Biochemist: The target is a pyridoxamine 5'-phosphate oxidase putative domain-containing protein from Hyphomicrobiales.

Target sequence: MADALFFGGVLDRNLADFIESPVMQIVGTSGPSRQPEVARAAGAWSENSNSLHLVVSAWQWPQTITNLRDNGRIAVTFARPSDYVSYQIKGVATLRAASGAERERSSRYVAAMISVLMKLGVMPEMASPWFTNKDPVLVAVEVASVFVQTPGARAGTRL

Starting minibinder: MKEILKFVKERLEEKDNDYAKKLAKKVDEFLREFEKYKGSDELKRLFKLYKLNLIADMSTFQNYDGVDLNEENRKLSSEIIEILKKV

Structural biologist: All the structures and binding outcomes here are computed predictions, not measurements.

Biochemist: The first mutant is D18R+R45L. Binder Asp18, in helix 2, rests on target Pro36, and Arg45, in helix 3, on target Gly121. What is the expected effect?

Structural biologist: It is expected to diminish binding. No reliable bound arrangement emerges, so contacts can't explain the loss, and neither mutation can be singled out.

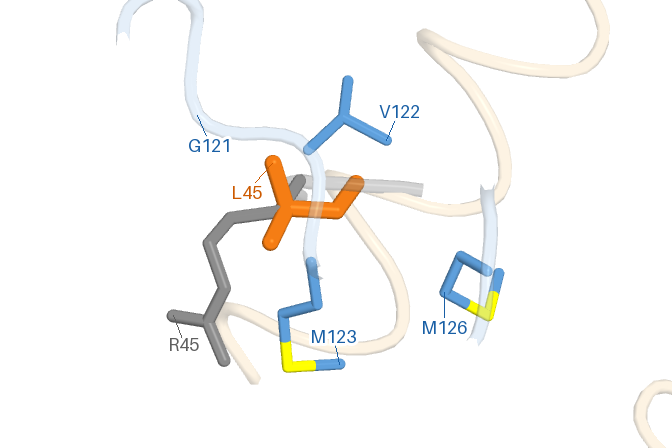
R45L near target Gly121 and Met126, with the old side chain gray, the new one orange and target residues blue. The close-ups each come from a single predicted structure, whose polar contacts are dashed; only those that persist from model to model count as bonds in the text.

Biochemist: Binder Ala56, in helix 3, touches target Ile26, and Lys85, in helix 4, touches target Pro151. Does A56M+K85F weaken the interaction?

Structural biologist: No, the predicted interaction tightens, and both mutations carry forward. The old contacts remain, while Met56 adds target Ala79 and Phe85 adds target Tyr84. Larger hydrophobic side chains probably cover more nonpolar surface, though their separate contributions are unknown.

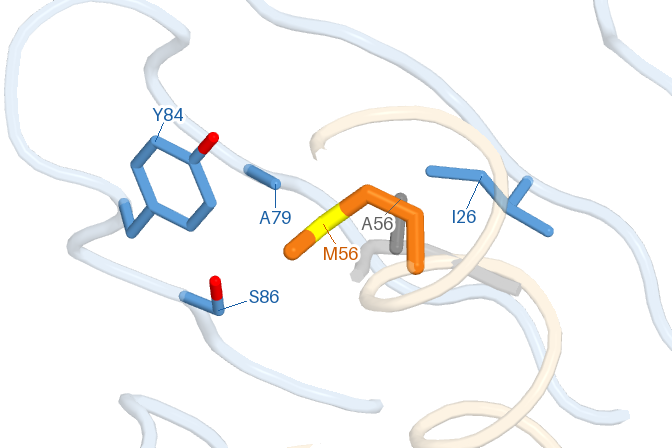
A56M beside target Ile26, Ala79 and Tyr84.

Biochemist: Next is L49I+N53E+Y64R+D68S. In helix 3, Leu49 contacts target Val122 and Trp130, while Asn53 touches that tryptophan and hydrogen-bonds to target Arg40. In the following loop, Tyr64 lies against target Thr29, Ser30, Arg73 and Ala75, and Asp68 against target Arg34. Is it worth synthesizing for tighter binding?

Structural biologist: Likely yes: predicted binding improves, making this the best design so far. The binder shifts. Ile49 meets target Val122 and Met126, Glu53 takes over binder Asp57's salt bridge to target Arg40, Arg64 only grazes target Pro36, and Ser68 hydrogen-bonds to target Arg73. The loop may sit better this way, but no single mutation can take the credit.

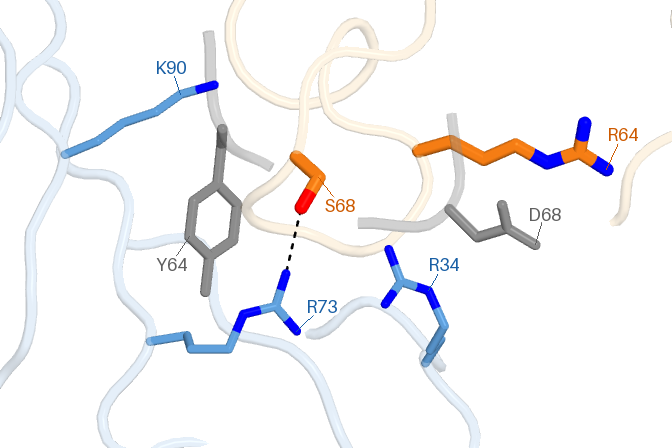
Y64R and D68S near target Arg34, Arg73 and Lys90, with the old binder overlaid on the new pose.

Biochemist: True or false: R64L, replacing the loop arginine that grazes target Pro36, would favor binding relative to the best design so far.

Structural biologist: False; it is predicted to disfavor binding strongly. Leu64 settles on target Gly28, Thr29, Ile74 and Ala75, but binder Asp65 loses its hydrogen bond to target Ser30 and salt bridge to target Arg34. The added packing seems to displace more valuable polar contacts.

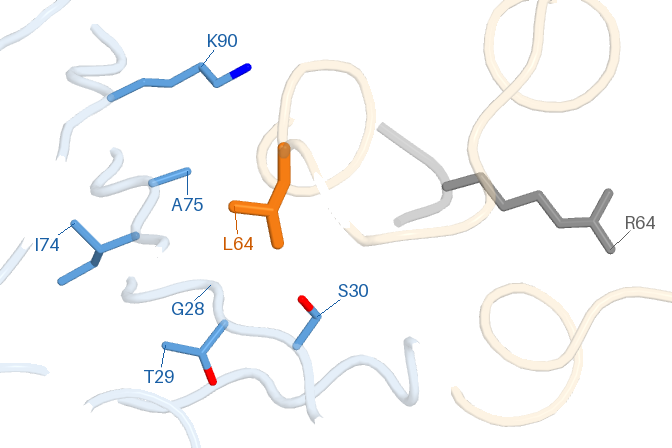
R64L near target Gly28, Thr29, Ile74 and Ala75, with the old binder overlaid on the new pose.

Biochemist: Binder Val67, in the same loop, nestles against target Thr29, Arg73 and Ile74, and its backbone hydrogen-bonds to target Lys90. Tell me whether V67E affects binding.

Structural biologist: It seems to: predicted binding weakens greatly, with no dependable placement of the binder. Putting a charge where valine fits snugly is probably costly, even with basic residues nearby.

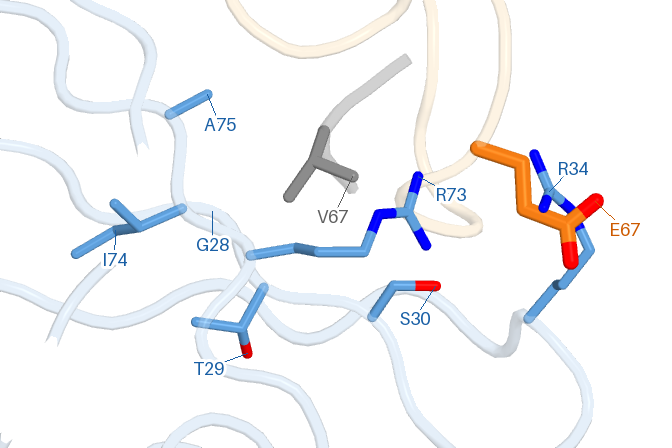
V67E overlaid on the earlier pose, near target Thr29, Arg73 and Ile74.

Biochemist: Binder Ser59, in helix 3, makes a backbone hydrogen bond to target Gln88. What should I expect from S59Q?

Structural biologist: It is expected to enhance binding, and it joins the best design so far. Gln59 keeps that bond, leans on target Thr77, and hydrogen-bonds to target Ser86 and the backbone of target Gln149. The longer side chain apparently reaches polar partners that serine cannot.

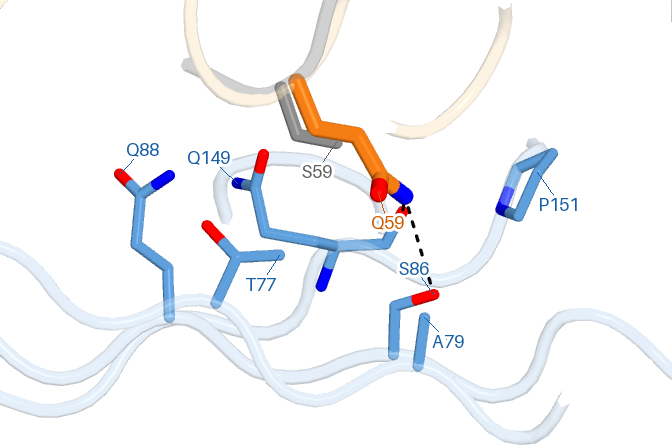
S59Q among target Thr77, Ser86, Gln88 and Gln149.

Biochemist: Neither binder Asp18 nor Tyr50, in helix 3, now has a consistent target contact. Does D18P+Y50V weaken the interaction?

Structural biologist: Yes, the modelled interaction weakens sharply. Neither new residue engages the target, yet the binder moves and its Gln59 loses target Thr77 and Ser86. The effect is presumably indirect, through the binder's own shape or packing.

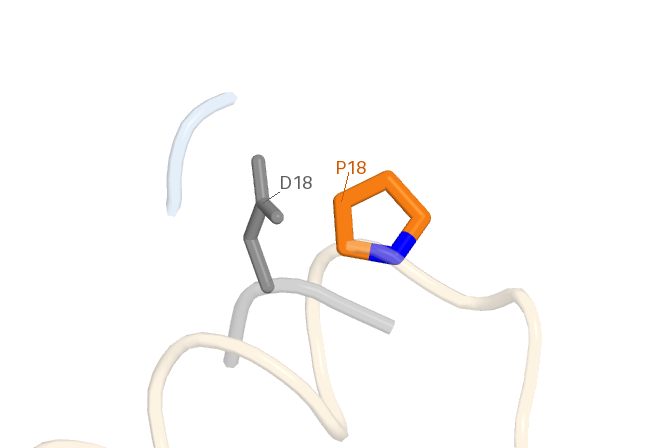
D18P, with no target residue close enough to draw.

Biochemist: In helix 3, binder Ile49 now touches target Val122, Met126 and Trp130, while Phe61 has no stable target partner. Is I49L+F61L worth making?

Structural biologist: No, it is predicted to bind far worse. Leu49 contacts target Leu117, Val122 and Trp130, and Leu61 reaches target Pro36 and Val38. The pose changes, and binder Gln59 and Gln62 lose hydrogen bonds to target Ser86 and Gln88, respectively, which may outweigh the new packing.

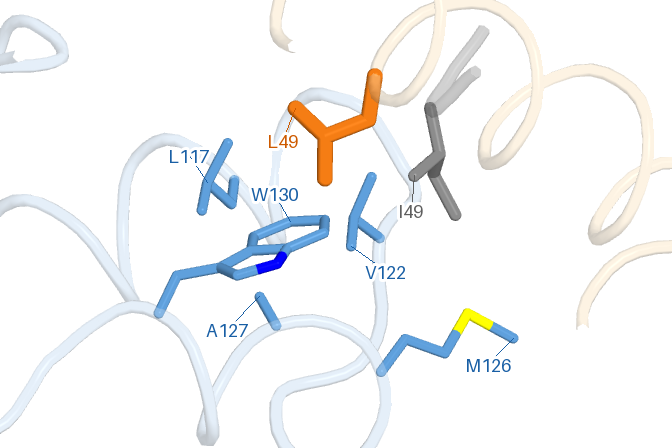
I49L among target Leu117, Val122, Met126 and Trp130.

Biochemist: In the binder's loop, Asp65 forms salt bridges with target Arg34 and Arg73 and a backbone hydrogen bond to target Ser30, while Leu69 just brushes target Lys90. True or false: D65R+L69F would favor binding.

Structural biologist: False; the prediction is much poorer, with no convincing complex. Placing a positive charge between two target arginines is a plausible cause, although L69F could contribute.

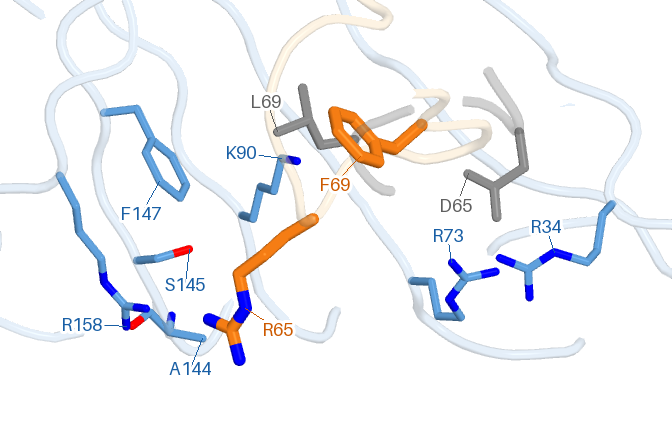
D65R+L69F overlaid on the earlier pose, near target Arg34, Arg73 and Lys90.

Biochemist: With Gln59 in the binder, its Arg64 still only skims target Pro36. Does R64L affect binding in this background?

Structural biologist: It appears to: computed binding is again much weaker. Leu64 lands on target Gly28 and Thr29, the binder shifts, and its Ile55 and Gln59 lose their packing against target Tyr84 and Thr77, respectively. A hydrophobic residue here may pull the binder out of position.

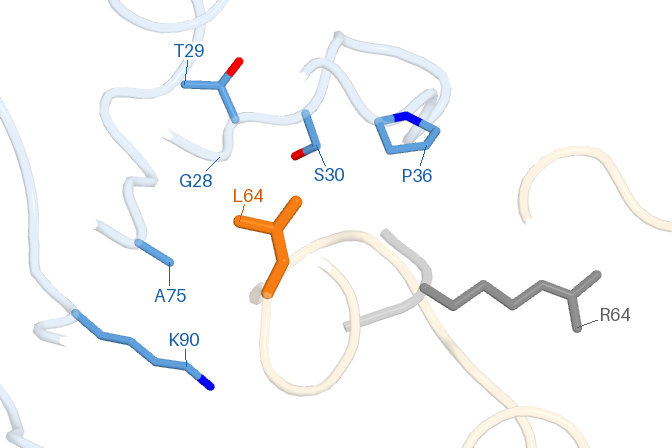
R64L near target Gly28, Thr29 and Pro36, with the old binder overlaid on the new pose.

Biochemist: Now Q62N+R64F+S68D+S77Q. Binder Gln62, ending helix 3, hydrogen-bonds to target Gln88 and Gln149. Arg64 grazes target Pro36, Ser68 hydrogen-bonds to target Arg73, and Ser77, in helix 4, has no lasting contact. What is the expected effect?

Structural biologist: It is expected to diminish binding greatly. In a shifted pose, Asn62 makes a backbone hydrogen bond to target Lys90, while Asp68 and Gln77 have no steady partners. Phe64 covers a target patch including Thr29, Arg73 and Ile74, where binder Val67 sits in the best design so far. Competition for that area would fit the leucine results too, but four mutations obscure the cause.

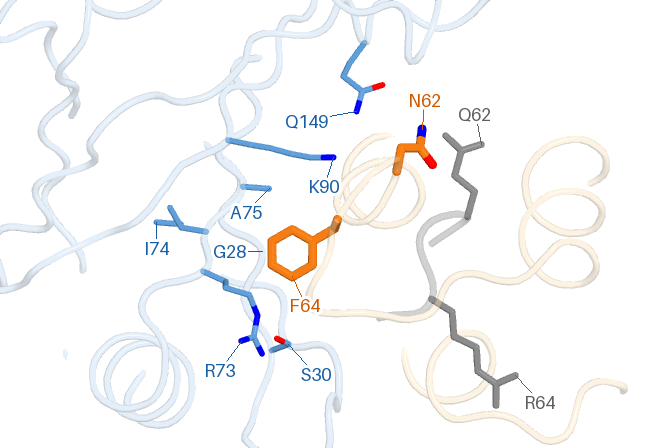
R64F and Q62N near target Arg73, Ile74, Lys90 and Gln149, with the old binder overlaid on the new pose.

Biochemist: Binder Ile49 sits against target Val122, Met126 and Trp130, and Asp65 pairs with target Arg34 and Arg73. Does I49L+D65N weaken the interaction?

Structural biologist: Yes, it is predicted to weaken it severely, leaving no trustworthy pose. Loss of the negative charge could be responsible, but this mutant alone can't separate the two mutations.

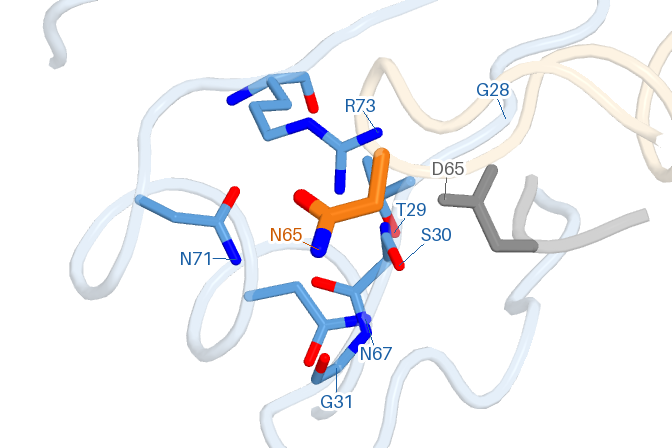
D65N overlaid on the earlier pose, near target Ser30 and Arg73.

Biochemist: Binder Arg45 still rests on target Gly121. Is R45P worth synthesizing?

Structural biologist: No, its predicted binding is far worse. Pro45 keeps that contact, but the binder shifts and its Gln62 loses both hydrogen bonds to the target. Proline lacks a backbone amide hydrogen and probably distorts helix 3, which carries much of the interface.

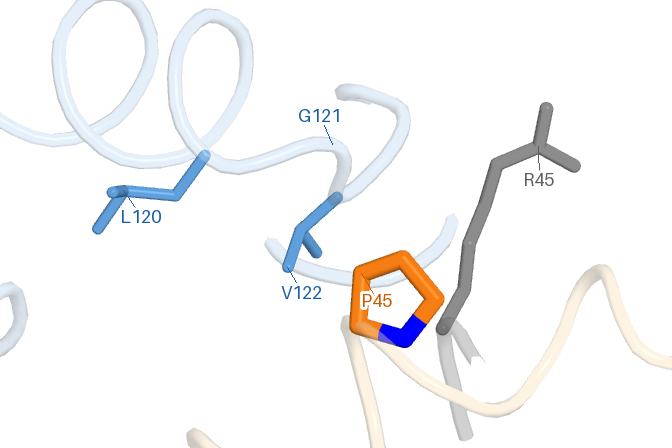
R45P beside target Leu120, Gly121 and Val122.

Biochemist: True or false: D65N alone, changing the aspartate between target Arg34 and Arg73, would favor binding.

Structural biologist: False; it is expected to disfavor binding heavily, and no well-defined complex results. Asparagine is about the same size but can't form salt bridges, so the charge seems crucial. This mutation is enough to account for the loss with I49L+D65N.

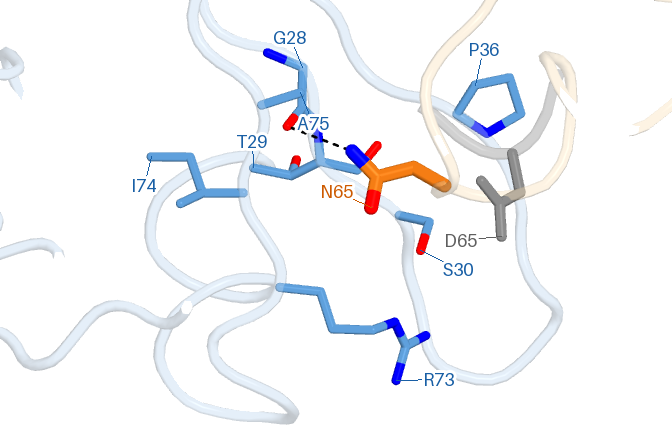
D65N near target Thr29, Ser30 and Arg73.

Biochemist: Binder Asp18 and Glu42, in helices 2 and 3, lack persistent target contacts. Tell me whether D18P+E42D affects binding.

Structural biologist: It doesn't appear to: predicted binding is about the same, so neither mutation is kept. Neither new residue engages the target. Binder Glu53 loses target Arg40 and Trp130, suggesting those contacts are dispensable. Since Pro18 is tolerated here, Y50V becomes the likelier cause of the loss with D18P+Y50V.

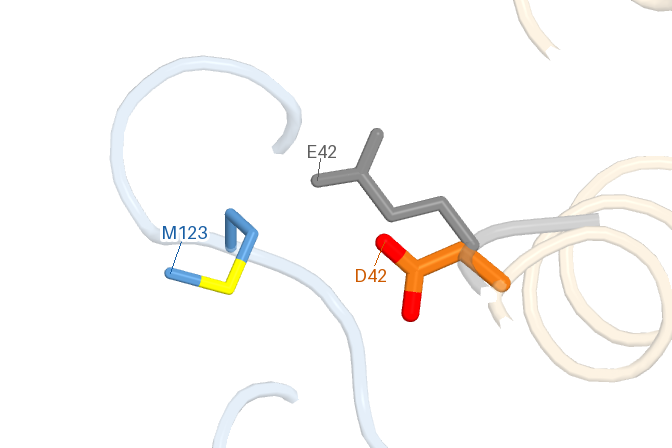
E42D near target Met123.

Biochemist: Binder Lys51, in helix 3, lies against target Tyr84. What is K51Y expected to do?

Structural biologist: It is expected to diminish binding drastically. A bulky ring may not fit where flexible lysine does, but there is no reliable pose to show why.

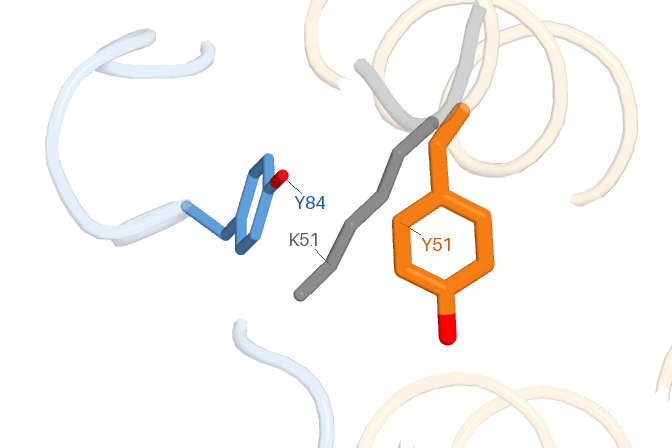
K51Y beside target Tyr84.

Biochemist: Does I49L alone, at the binder position touching target Val122, Met126 and Trp130, weaken the interaction?

Structural biologist: No, the predicted interaction is essentially unaffected, and Ile49 stays. Leucine touches the same three residues, so this hydrophobic patch seems to accept either isomer. That points to F61L, alone or in combination, as the problem in I49L+F61L.

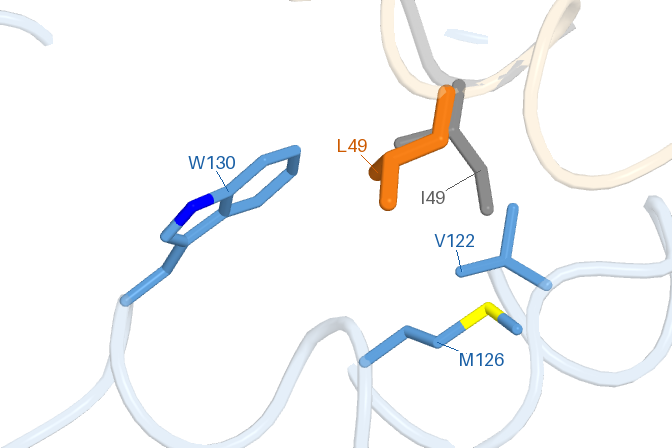
I49L against target Val122, Met126 and Trp130.

Biochemist: Binder Val67 contacts target Thr29, Arg73 and Ile74, with a backbone hydrogen bond to target Lys90. Is V67P worth making for tighter binding?

Structural biologist: No, it is predicted to bind much worse, and the binder's placement becomes uncertain. Proline probably restricts the loop's backbone. Together with V67E, this suggests that both valine's nonpolar side chain and its backbone geometry matter.

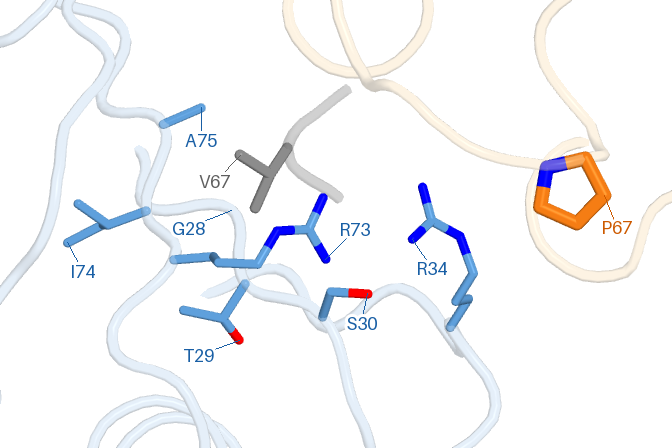
V67P overlaid on the earlier pose, near target Thr29, Arg73 and Ile74.

Biochemist: Which design is best overall?

Structural biologist: The one carrying L49I+N53E+A56M+S59Q+Y64R+D68S+K85F. It is predicted to bind far better than the starting design, with a confidently modelled interface.

Final sequence: MKEILKFVKERLEEKDNDYAKKLAKKVDEFLREFEKYKGSDELKRLFKIYKLELIMDMQTFQNRDGVSLNEENRKLSSEIIEILFKV

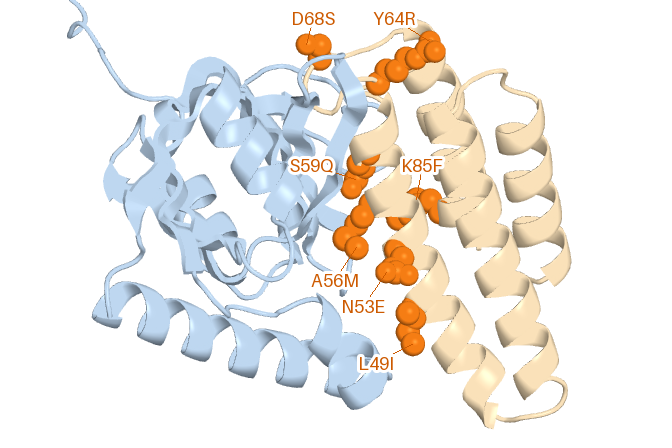
The final complex, with the target pale blue, the binder pale orange and side chains that differ from the start as orange spheres.

Biochemist: What does this target want from a binder?

Structural biologist: The predictions favor hydrophobic packing combined with well-placed polar contacts, mostly from helix 3 and the following loop. For packing, they favor isoleucine or leucine at binder position 49, against target Val122, Met126 and Trp130. They also favor, as a pair, Met56 on target Met24, Ile26 and Ala79, and Phe85 on target Tyr84 and Pro151.

For polar contacts, they favor glutamine at binder position 59, which joins binder Gln62 and Asn63 in hydrogen bonding around target Ser86, Gln88, Lys90 and Gln149. The loop does best with negatively charged Asp65 between target Arg34 and Arg73, compact Val67 on target Thr29 and Ile74, and Arg64 largely clear of the surface.

In the binder, they argue against neutralizing position 65, leucine or possibly phenylalanine at 64, glutamate or proline at 67, proline at 45 and tyrosine at 51. Binder Tyr50 and Phe61 are probably best retained despite lacking steady target contacts. Extra packing tends not to improve predicted binding when it costs the polar contacts of binder Gln59, Gln62 or Asp65.